# Editing a minibinder against a Sulfobacillus CheC domain protein

The binder covers a largely hydrophobic patch on a CheC domain protein from Sulfobacillus, formed by helices and neighbouring loops and strands, with charged residues around its rim.

Target sequence: MEAQQILAVWERASVPALAKAGLALKQFSGLDFAVTETDVTVFTWKTMSDRLKNKITNPIYAIHLGAQGLFQAHILLLFSDVNSQRLVSALMGEPVHLPLDDMGISALAEVGNVVGTAFLNVFSDLFRTVWEPTTPRVLLSSAEAITEEISPGTTVLLTEALFQVTGESVSGEIVVIPSLEQAPA

Starting binder, 67 residues: MVREIIRAAEEALGRPFTREERRAARRAARELLRRIEAGEFEGLPLEYKDFLLIMVALREVFRVENR

Structure prediction before any mutation:
């Protein structure tokens, strides 16, 4: 199997898993999220950091969880503060203020659980083996701090997807990185 | 077959494995291959089985690298 075939398999597995994650986000939030862009790439840590730095110019809320199974992975949901505010407001049924309080942070963590479980259930079914999500953590951070937190070494594969709410300028990003290092328990 | 898996994993990583890395990667790949041969992943396409083998090989390389 050649390296390009590895990327093709990863993409083929990731696309339906991302679609399910988007549906779960839509159902959980009540916002009409859809997956709009998917990109599967091999990055070094430096290249990934540079990519995120160019995309993210302001602090964001990052929802981080691990996947535990035959191999490990990091799953990140990335929302700007404004998009996080909109998402949490929808979840709580009332306006919320920035920065998010403990209830707002807990709501984002639960988004991580719901979306991460949906992704991993499809991924696990496709490969006939189980990956379980770890407990989500929520960070208000910069792109540089996020990549430093989760990828101190070499990153081999990356899947990125953009979620957008139909008819609104509300969006988020999911990043899935097979971690060839041990994920936090 | 394991040799081919290790070569593909080295290609994906972009460098040759060290002796310690290759030993650990072969061990993990052989273990998963035995599970596949025992029928654990019956019905899974060959390319998906190869993908899993390559990924566990790479998993071991990063475990060695981070010691």
């Amino acid at each position: 199997m050649e390296a390009q075939q590895i990327l093709a398999v990863w993409e083929r597995a990731s696309v339906p898993a991302l679609a399910k994650a988007g549906l779960a986000l839509k159902q959980f939030s009540g916002l009409d999220f859809a997956v709009t862009e998917t990109d599967v790439t091999v990055f070094t840590w430096k290249t990934m950091s540079d990519r995120l730095k160019n995309k993210i110019t302001n602090p964001i809320y990052a929802i981080h969880l691990g996947a535990q199974g035959l191999f490990q992975a990091h799953i990140l949901l990335l929302f700007s503060d404004v998009n996080s505010q909109r998402l949490v407001s929808a979840l709580m049924g009332e306006p919320v203020h920035l920065p998010l309080d403990d209830m707002g942070i807990s709501a984002l963590a639960e988004v991580g659980n719901v979306v991460g479980t949906a992704f991993l259930n499809v991924f696990s079914d496709l490969f006939r083996t189980v990956w379980e999500p770890t407990t989500p953590r929520v960070l208000l951070s910069s792109a540089e701090a996020i990549t430093e937190e989760i990828s101190p070494g070499t990153t081999v594969l990356l899947t990125e997807a953009l979620f957008q709410v139909t008819g609104e300028s509300v969006s988020g990003e999911i990043v899935v990185i097979p971690s060839l290092e041990q994920a936090p328990a | 077959m394991v040799r081919e898996i290790i070569r593909a994993a080295e290609e994906a990583l972009g460098r040759p494995f060290t002796r310690e890395e290759r030993r650990a990667a072969r061990r993990a790949a052989r273990e998963l291959l035995r599970r596949i041969e025992a029928g654990e992943f019956e019905g899974l396409p060959l390319e998906y089985k190869d993908f899993l083998l390559i990924m566990v090989a790479l998993r071991e390389v990063f475990r060695v690298e981070n010691r």

The binder's third helix makes most of the contacts, with Phe51 resting against target Ile6, Val9, Trp10, Phe71 and Phe127. All structures and binding effects here are computed, and none has been tested experimentally.

Each step edits the reference, meaning the best design so far, and is compared with it. Edited residues always belong to the binder.

## Arg63 to Glu

How does Arg63 to Glu alter the interaction? It is predicted to leave it about the same. In the third helix, Arg63 only grazes target Gln182. Glu packs against that residue and hydrogen bonds to its backbone, without evident benefit. The reference stands.

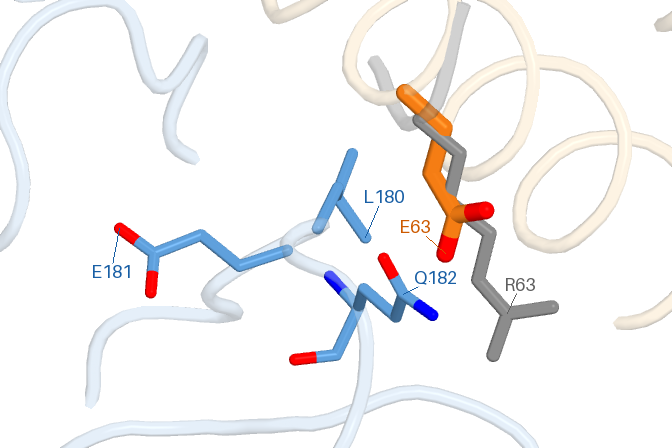
Arg63 to Glu near target Glu181 and Gln182, with the old side chain gray, the new one orange and target residues blue. These views use one predicted model apiece and draw its polar contacts as dashes; the description keeps to bonds found in a majority of the models.

## Glu42 to Asp, Tyr48 to Ala

Does binding get worse or better with Glu42 to Asp and Tyr48 to Ala? Much worse, the prediction says, with no reliable placement on the target. Loop residue Glu42 hydrogen bonds to target Arg128 through the backbone, while Tyr48, in the third helix, covers target Val9, Arg12 and Phe127. Losing that ring is a plausible cause, though neither edit is tested alone.

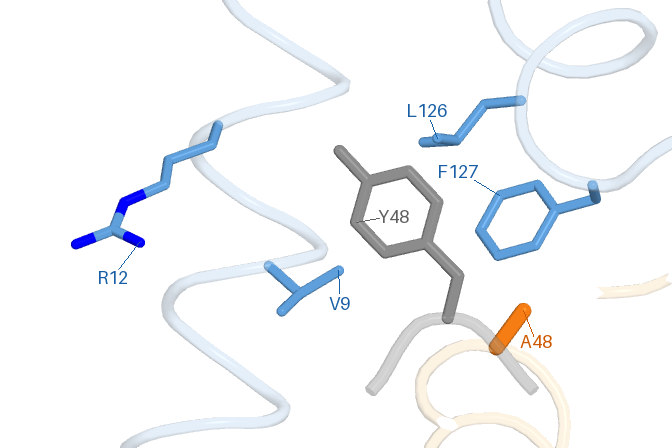
Tyr48 to Ala beside target Val9, Arg12 and Phe127.

## Arg35 to Phe, Leu58 to Phe

Do Arg35 to Phe and Leu58 to Phe weaken the binder? Yes, greatly, in a prediction that settles on no clear arrangement. Arg35, in the second helix, brushes target Leu70, and Leu58, in the third, lies against target Leu180. Either rigid ring might fit poorly.

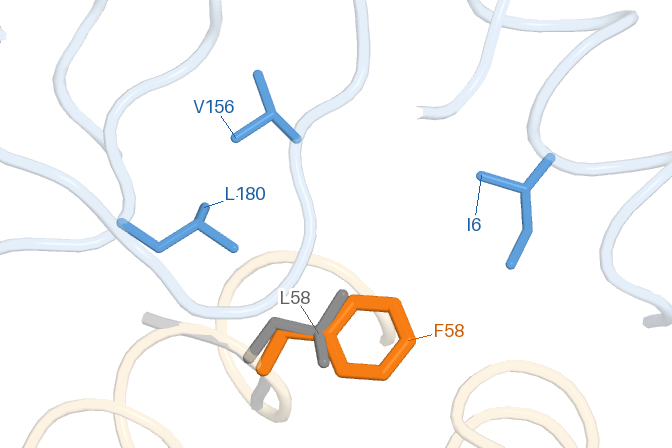
Leu58 to Phe near target Ile6, Val156 and Leu180.

## Leu44 to Glu

Is the Leu44 to Glu variant worse than the reference? Yes, its predicted binding is far worse, and its position is uncertain. Leu44 sits in the loop before the third helix, against target Phe127 and Arg128. Despite the nearby arginine, the cost of partly burying a charge beside Phe127 probably dominates.

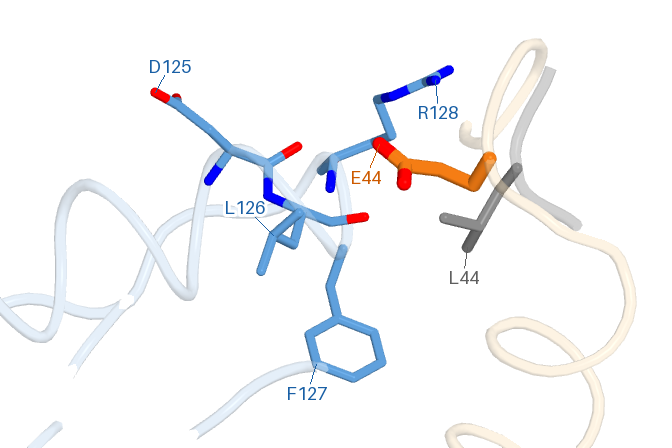
Leu44 to Glu, laid onto the earlier design's pose, near target Phe127 and Arg128.

## Asn66 to Arg

Tighter or looser after Asn66 to Arg? Neither, by prediction. Asn66, at the end of the third helix, has no lasting target contact, whereas Arg forms a salt bridge with target Glu181. Such rim pairs compete with water, which may explain the lack of gain. The edit is dropped.

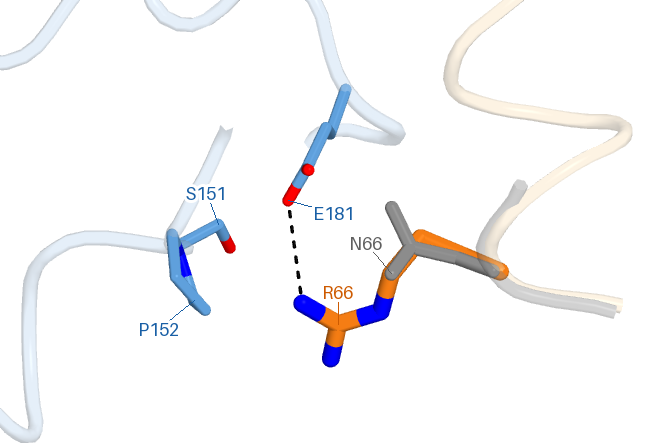
Asn66 to Arg near target Pro152 and Glu181.

## Leu44 to Ala, Asp50 to Glu

What do Leu44 to Ala and Asp50 to Glu do to the interaction? They are predicted to enhance it. Ala44 still meets target Phe127 and Arg128, while Glu50, in the third helix, touches target Met1 less than Asp did. Binder Tyr48 now reaches target Leu126, and binder Phe51 reaches target Leu157. A smaller loop residue may let the helix settle, but the credit cannot be divided. Both edits enter the reference.

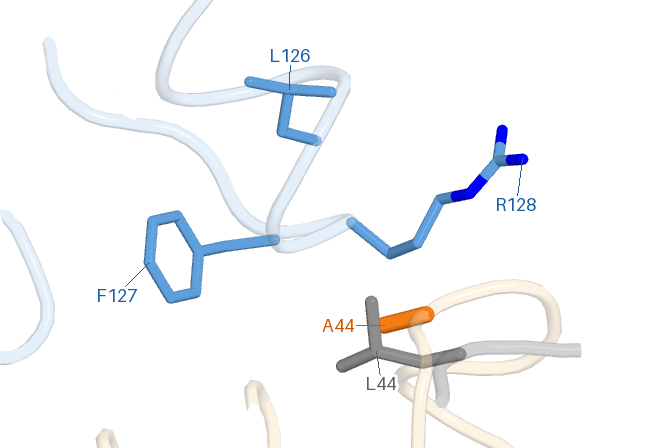
Leu44 to Ala beside target Leu126, Phe127 and Arg128.

## Tyr48 to Phe

Does the Tyr48 to Phe variant hold the target more or less firmly? Far less firmly, according to the prediction, which finds no dependable docking. Tyr48 lies on target Val9, Leu126 and Phe127. Phe removes only the hydroxyl, and these contacts do not explain so large a loss.

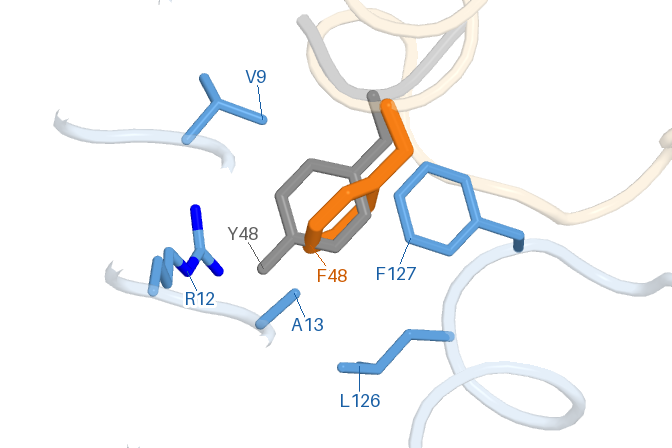
Tyr48 to Phe near target Val9, Leu126 and Phe127.

## Glu42 to Met, Leu52 to Phe, Phe62 to Met

Do Glu42 to Met, Leu52 to Phe and Phe62 to Met make a weaker binder? Yes, a much weaker one is predicted, with no trustworthy complex. Glu42 now only skims target Arg128. In the third helix, Leu52 nestles among target Leu70, Phe127 and Trp131, and Phe62 meets target Thr154 and Leu180. Crowding at position 52 is one possible cause.

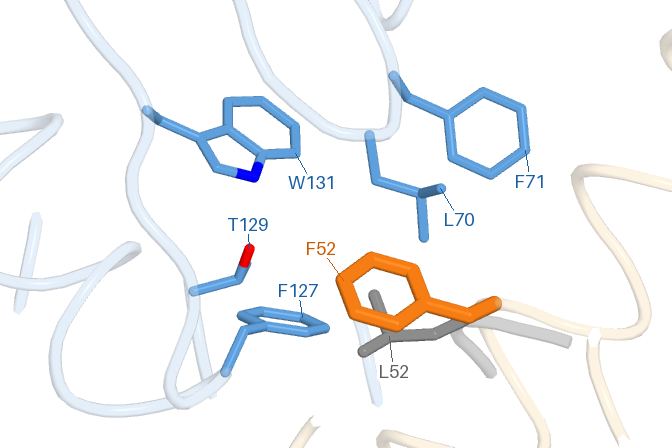
Leu52 to Phe among target Leu70, Phe127 and Trp131.

## Ala8 to Gln, Gly43 to Asn, Leu52 to Tyr

Is the variant with Ala8 to Gln, Gly43 to Asn and Leu52 to Tyr worse than the reference? Yes, far worse in prediction, and it cannot be reliably placed. Ala8, in the first helix, grazes target Met1 and Ile6, and Gly43 grazes target Arg128. A ring may again overfill Leu52's pocket, although losing glycine could also strain the loop.

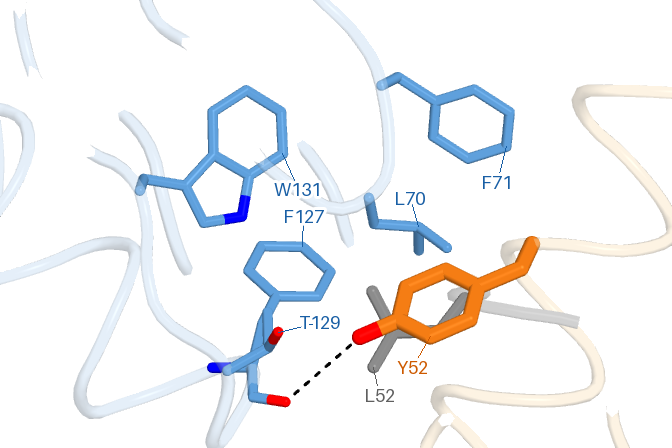
Leu52 to Tyr among target Leu70, Phe127 and Trp131.

## Tyr48 to Phe, Phe62 to Tyr

Tighter or looser after Tyr48 to Phe and Phe62 to Tyr? Neither, in the model. Phe48 keeps the tyrosine's contacts and adds target Arg12. Tyr62 keeps target Leu180, trades Thr154 for Pro152, Gly153 and Glu181, and hydrogen bonds to the Pro152 backbone. Tyr62 thus appears to offset the loss seen with Phe48 alone, but the reference stays.

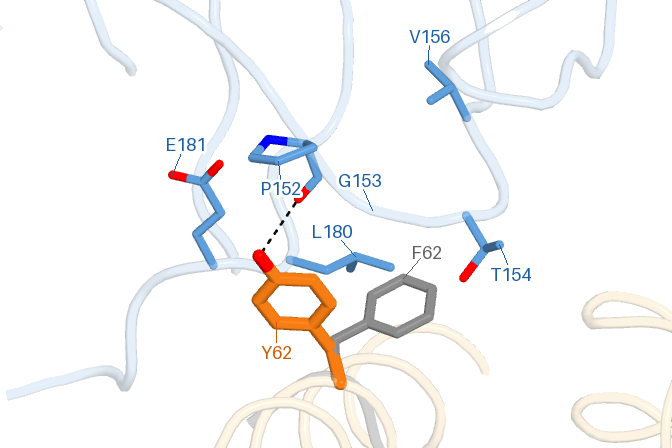
Phe62 to Tyr near target Pro152, Gly153, Leu180 and Glu181.

## Tyr48 to Phe, Ile54 to Val, Phe62 to Tyr

How do Tyr48 to Phe, Ile54 to Val and Phe62 to Tyr alter the interaction? They enhance it, the prediction indicates. Phe48 again adds target Arg12, and Tyr62 rests on target Gly153 and Leu180 without the hydrogen bond. Val54, in the third helix, keeps target Ile6 but releases Met1. As the only difference from the previous step, valine accounts for the gain in this setting, perhaps by easing the fit. All three edits are kept.

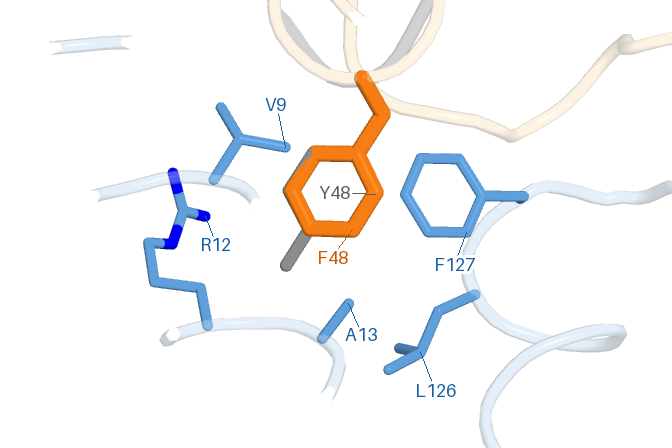
Tyr48 to Phe beside target Val9, Arg12, Leu126 and Phe127.

## Ala44 to Lys, Leu52 to Val, Tyr62 to Phe

Is binding worse or better with Ala44 to Lys, Leu52 to Val and Tyr62 to Phe? Much worse, as modelled, with no clear bound position. Lys would put positive charge beside target Phe127 and Arg128, Val may underfill the pocket by target Trp131, and Phe removes the hydroxyl that accompanies binder Phe48. Any could contribute.

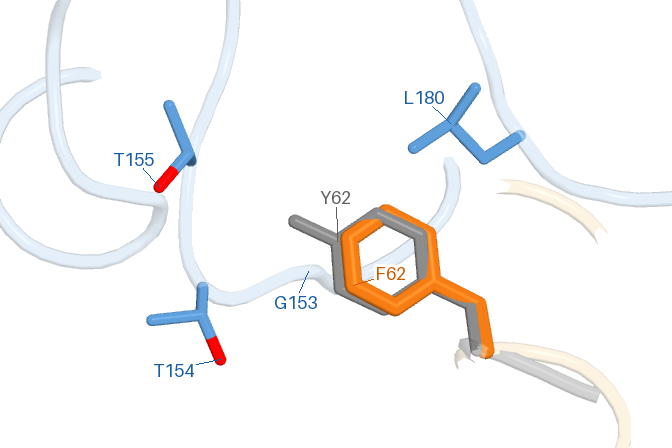
Tyr62 to Phe, laid onto the earlier design's pose, near target Gly153 and Leu180.

## Glu47 to Asp, Phe48 to Ala, Leu52 to Met

Do Glu47 to Asp, Phe48 to Ala and Leu52 to Met weaken binding? Yes, it is predicted to be weaker. Early in the third helix, Asp47 preserves the salt bridge to target Arg12. Ala48, however, keeps only target Phe127, and Met52 loses target Trp131. Binder Pro45 picks up target Leu126, apparently too little to replace the lost hydrophobic packing.

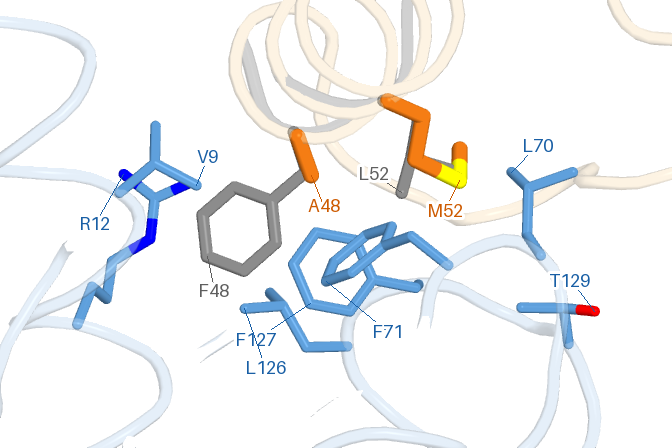
Phe48 to Ala and Leu52 to Met near target Val9, Leu70 and Phe127.

## Glu65 to Lys

Is the Glu65 to Lys variant worse than the reference? No, it is predicted to bind better. Late in the third helix, Glu65 just reaches target Thr154, while Lys makes no lasting contact. Binder Met55 gains target Leu180, but the contacts offer no direct explanation. Reversing the charge might suit an acidic target. Lys65 is carried forward.

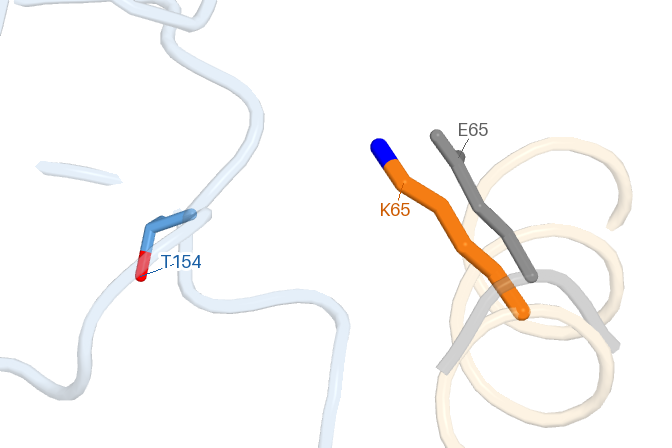
Glu65 to Lys near target Thr154.

## Glu47 to Asp

Tighter or looser after Glu47 to Asp? Neither, really, in the prediction. The shorter acid still packs against target Val9 and pairs with target Arg12. Elsewhere, binder Glu11, Val54 and Val56 lose touch with target Ala3, Ile6 and Leu70 respectively, at no apparent cost. The reference keeps Glu47.

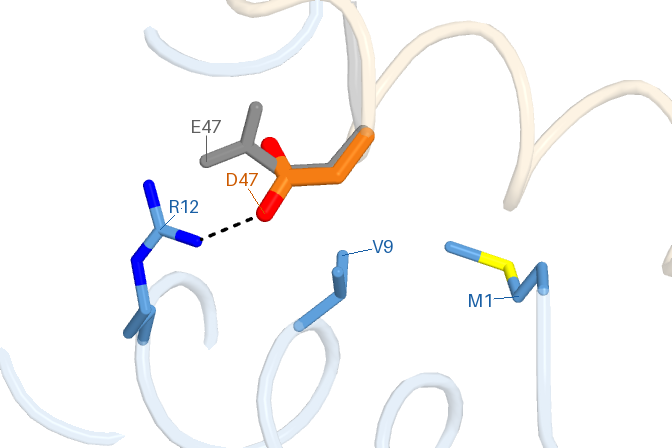
Glu47 to Asp beside target Val9 and Arg12.

## Glu11 to Gln, Glu47 to Asp

How do Glu11 to Gln and Glu47 to Asp affect the interaction? They leave it essentially unaltered in the model. Glu11, in the first helix, touches target Ala3 and lies near the like charge of target Glu2. Neutral Gln only grazes both, and Asp47 holds its salt bridge. The repulsion seems to matter little, and neither edit is kept.

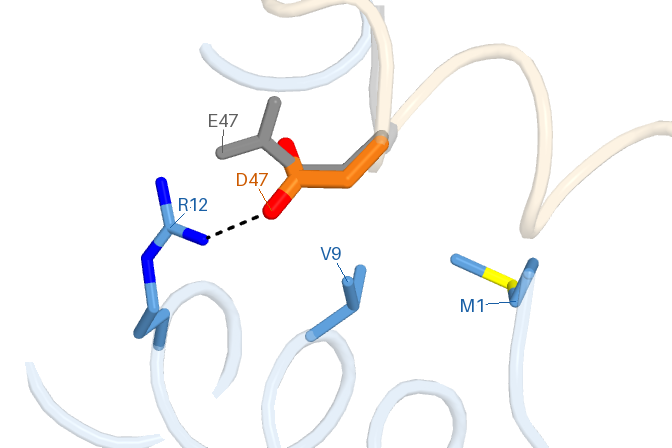
Glu47 to Asp near target Met1, Val9 and Arg12.

## Ala12 to Phe, Glu47 to Phe

Does binding improve or worsen with Ala12 to Phe and Glu47 to Phe? It is predicted to worsen sharply. Binder Ala12, in the first helix, skims target Ile6, while Phe packs against target Ile6, Thr155 and Leu157. Phe47 touches target Val9 and Arg12 but cannot form the salt bridge. That loss, or crowding at position 12, may outweigh the added packing.

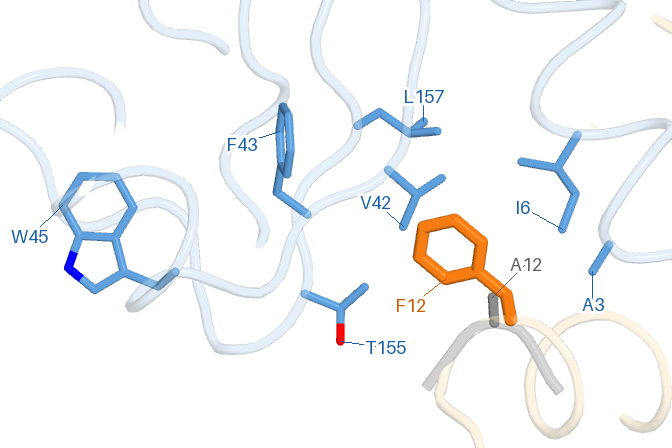
Ala12 to Phe near target Ile6, Thr155 and Leu157.

## What this target wants from a binder

The best design carries Ala44, Phe48, Glu50, Val54, Tyr62 and Lys65, and is predicted to bind far better than the start.

Final binder: MVREIIRAAEEALGRPFTREERRAARRAARELLRRIEAGEFEGAPLEFKEFLLVMVALREVYRVKNR

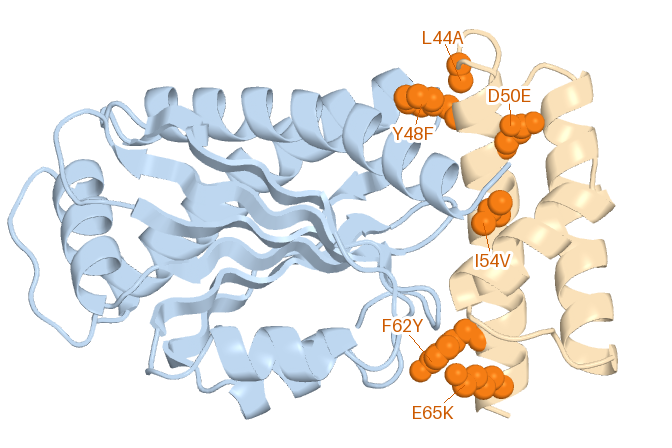
The final complex, with the target pale blue, the binder pale orange and side chains that differ from the start as orange spheres.

The predictions favor a hydrophobic face on the binder's third helix. Phe51 and Met55, never varied, cover the patch around target Phe71 and Leu157. Position 48 suits an aromatic ring over target Val9 and Phe127, with Phe faring well only alongside Tyr62, which rests on target Leu180. Position 52 suits leucine, as every variant replacing it does worse, though always with other edits present.

Around this core, the predictions favor small hydrophobic residues at binder positions 44 and 54, an acid at 47 facing target Arg12, and Lys over Glu at 65. They argue against charge at 44 and, less conclusively, against alanine at 48 or new rings at 12, 35, 47, 52 and 58. Extra polar contacts from positions 63 and 66 bring no predicted gain.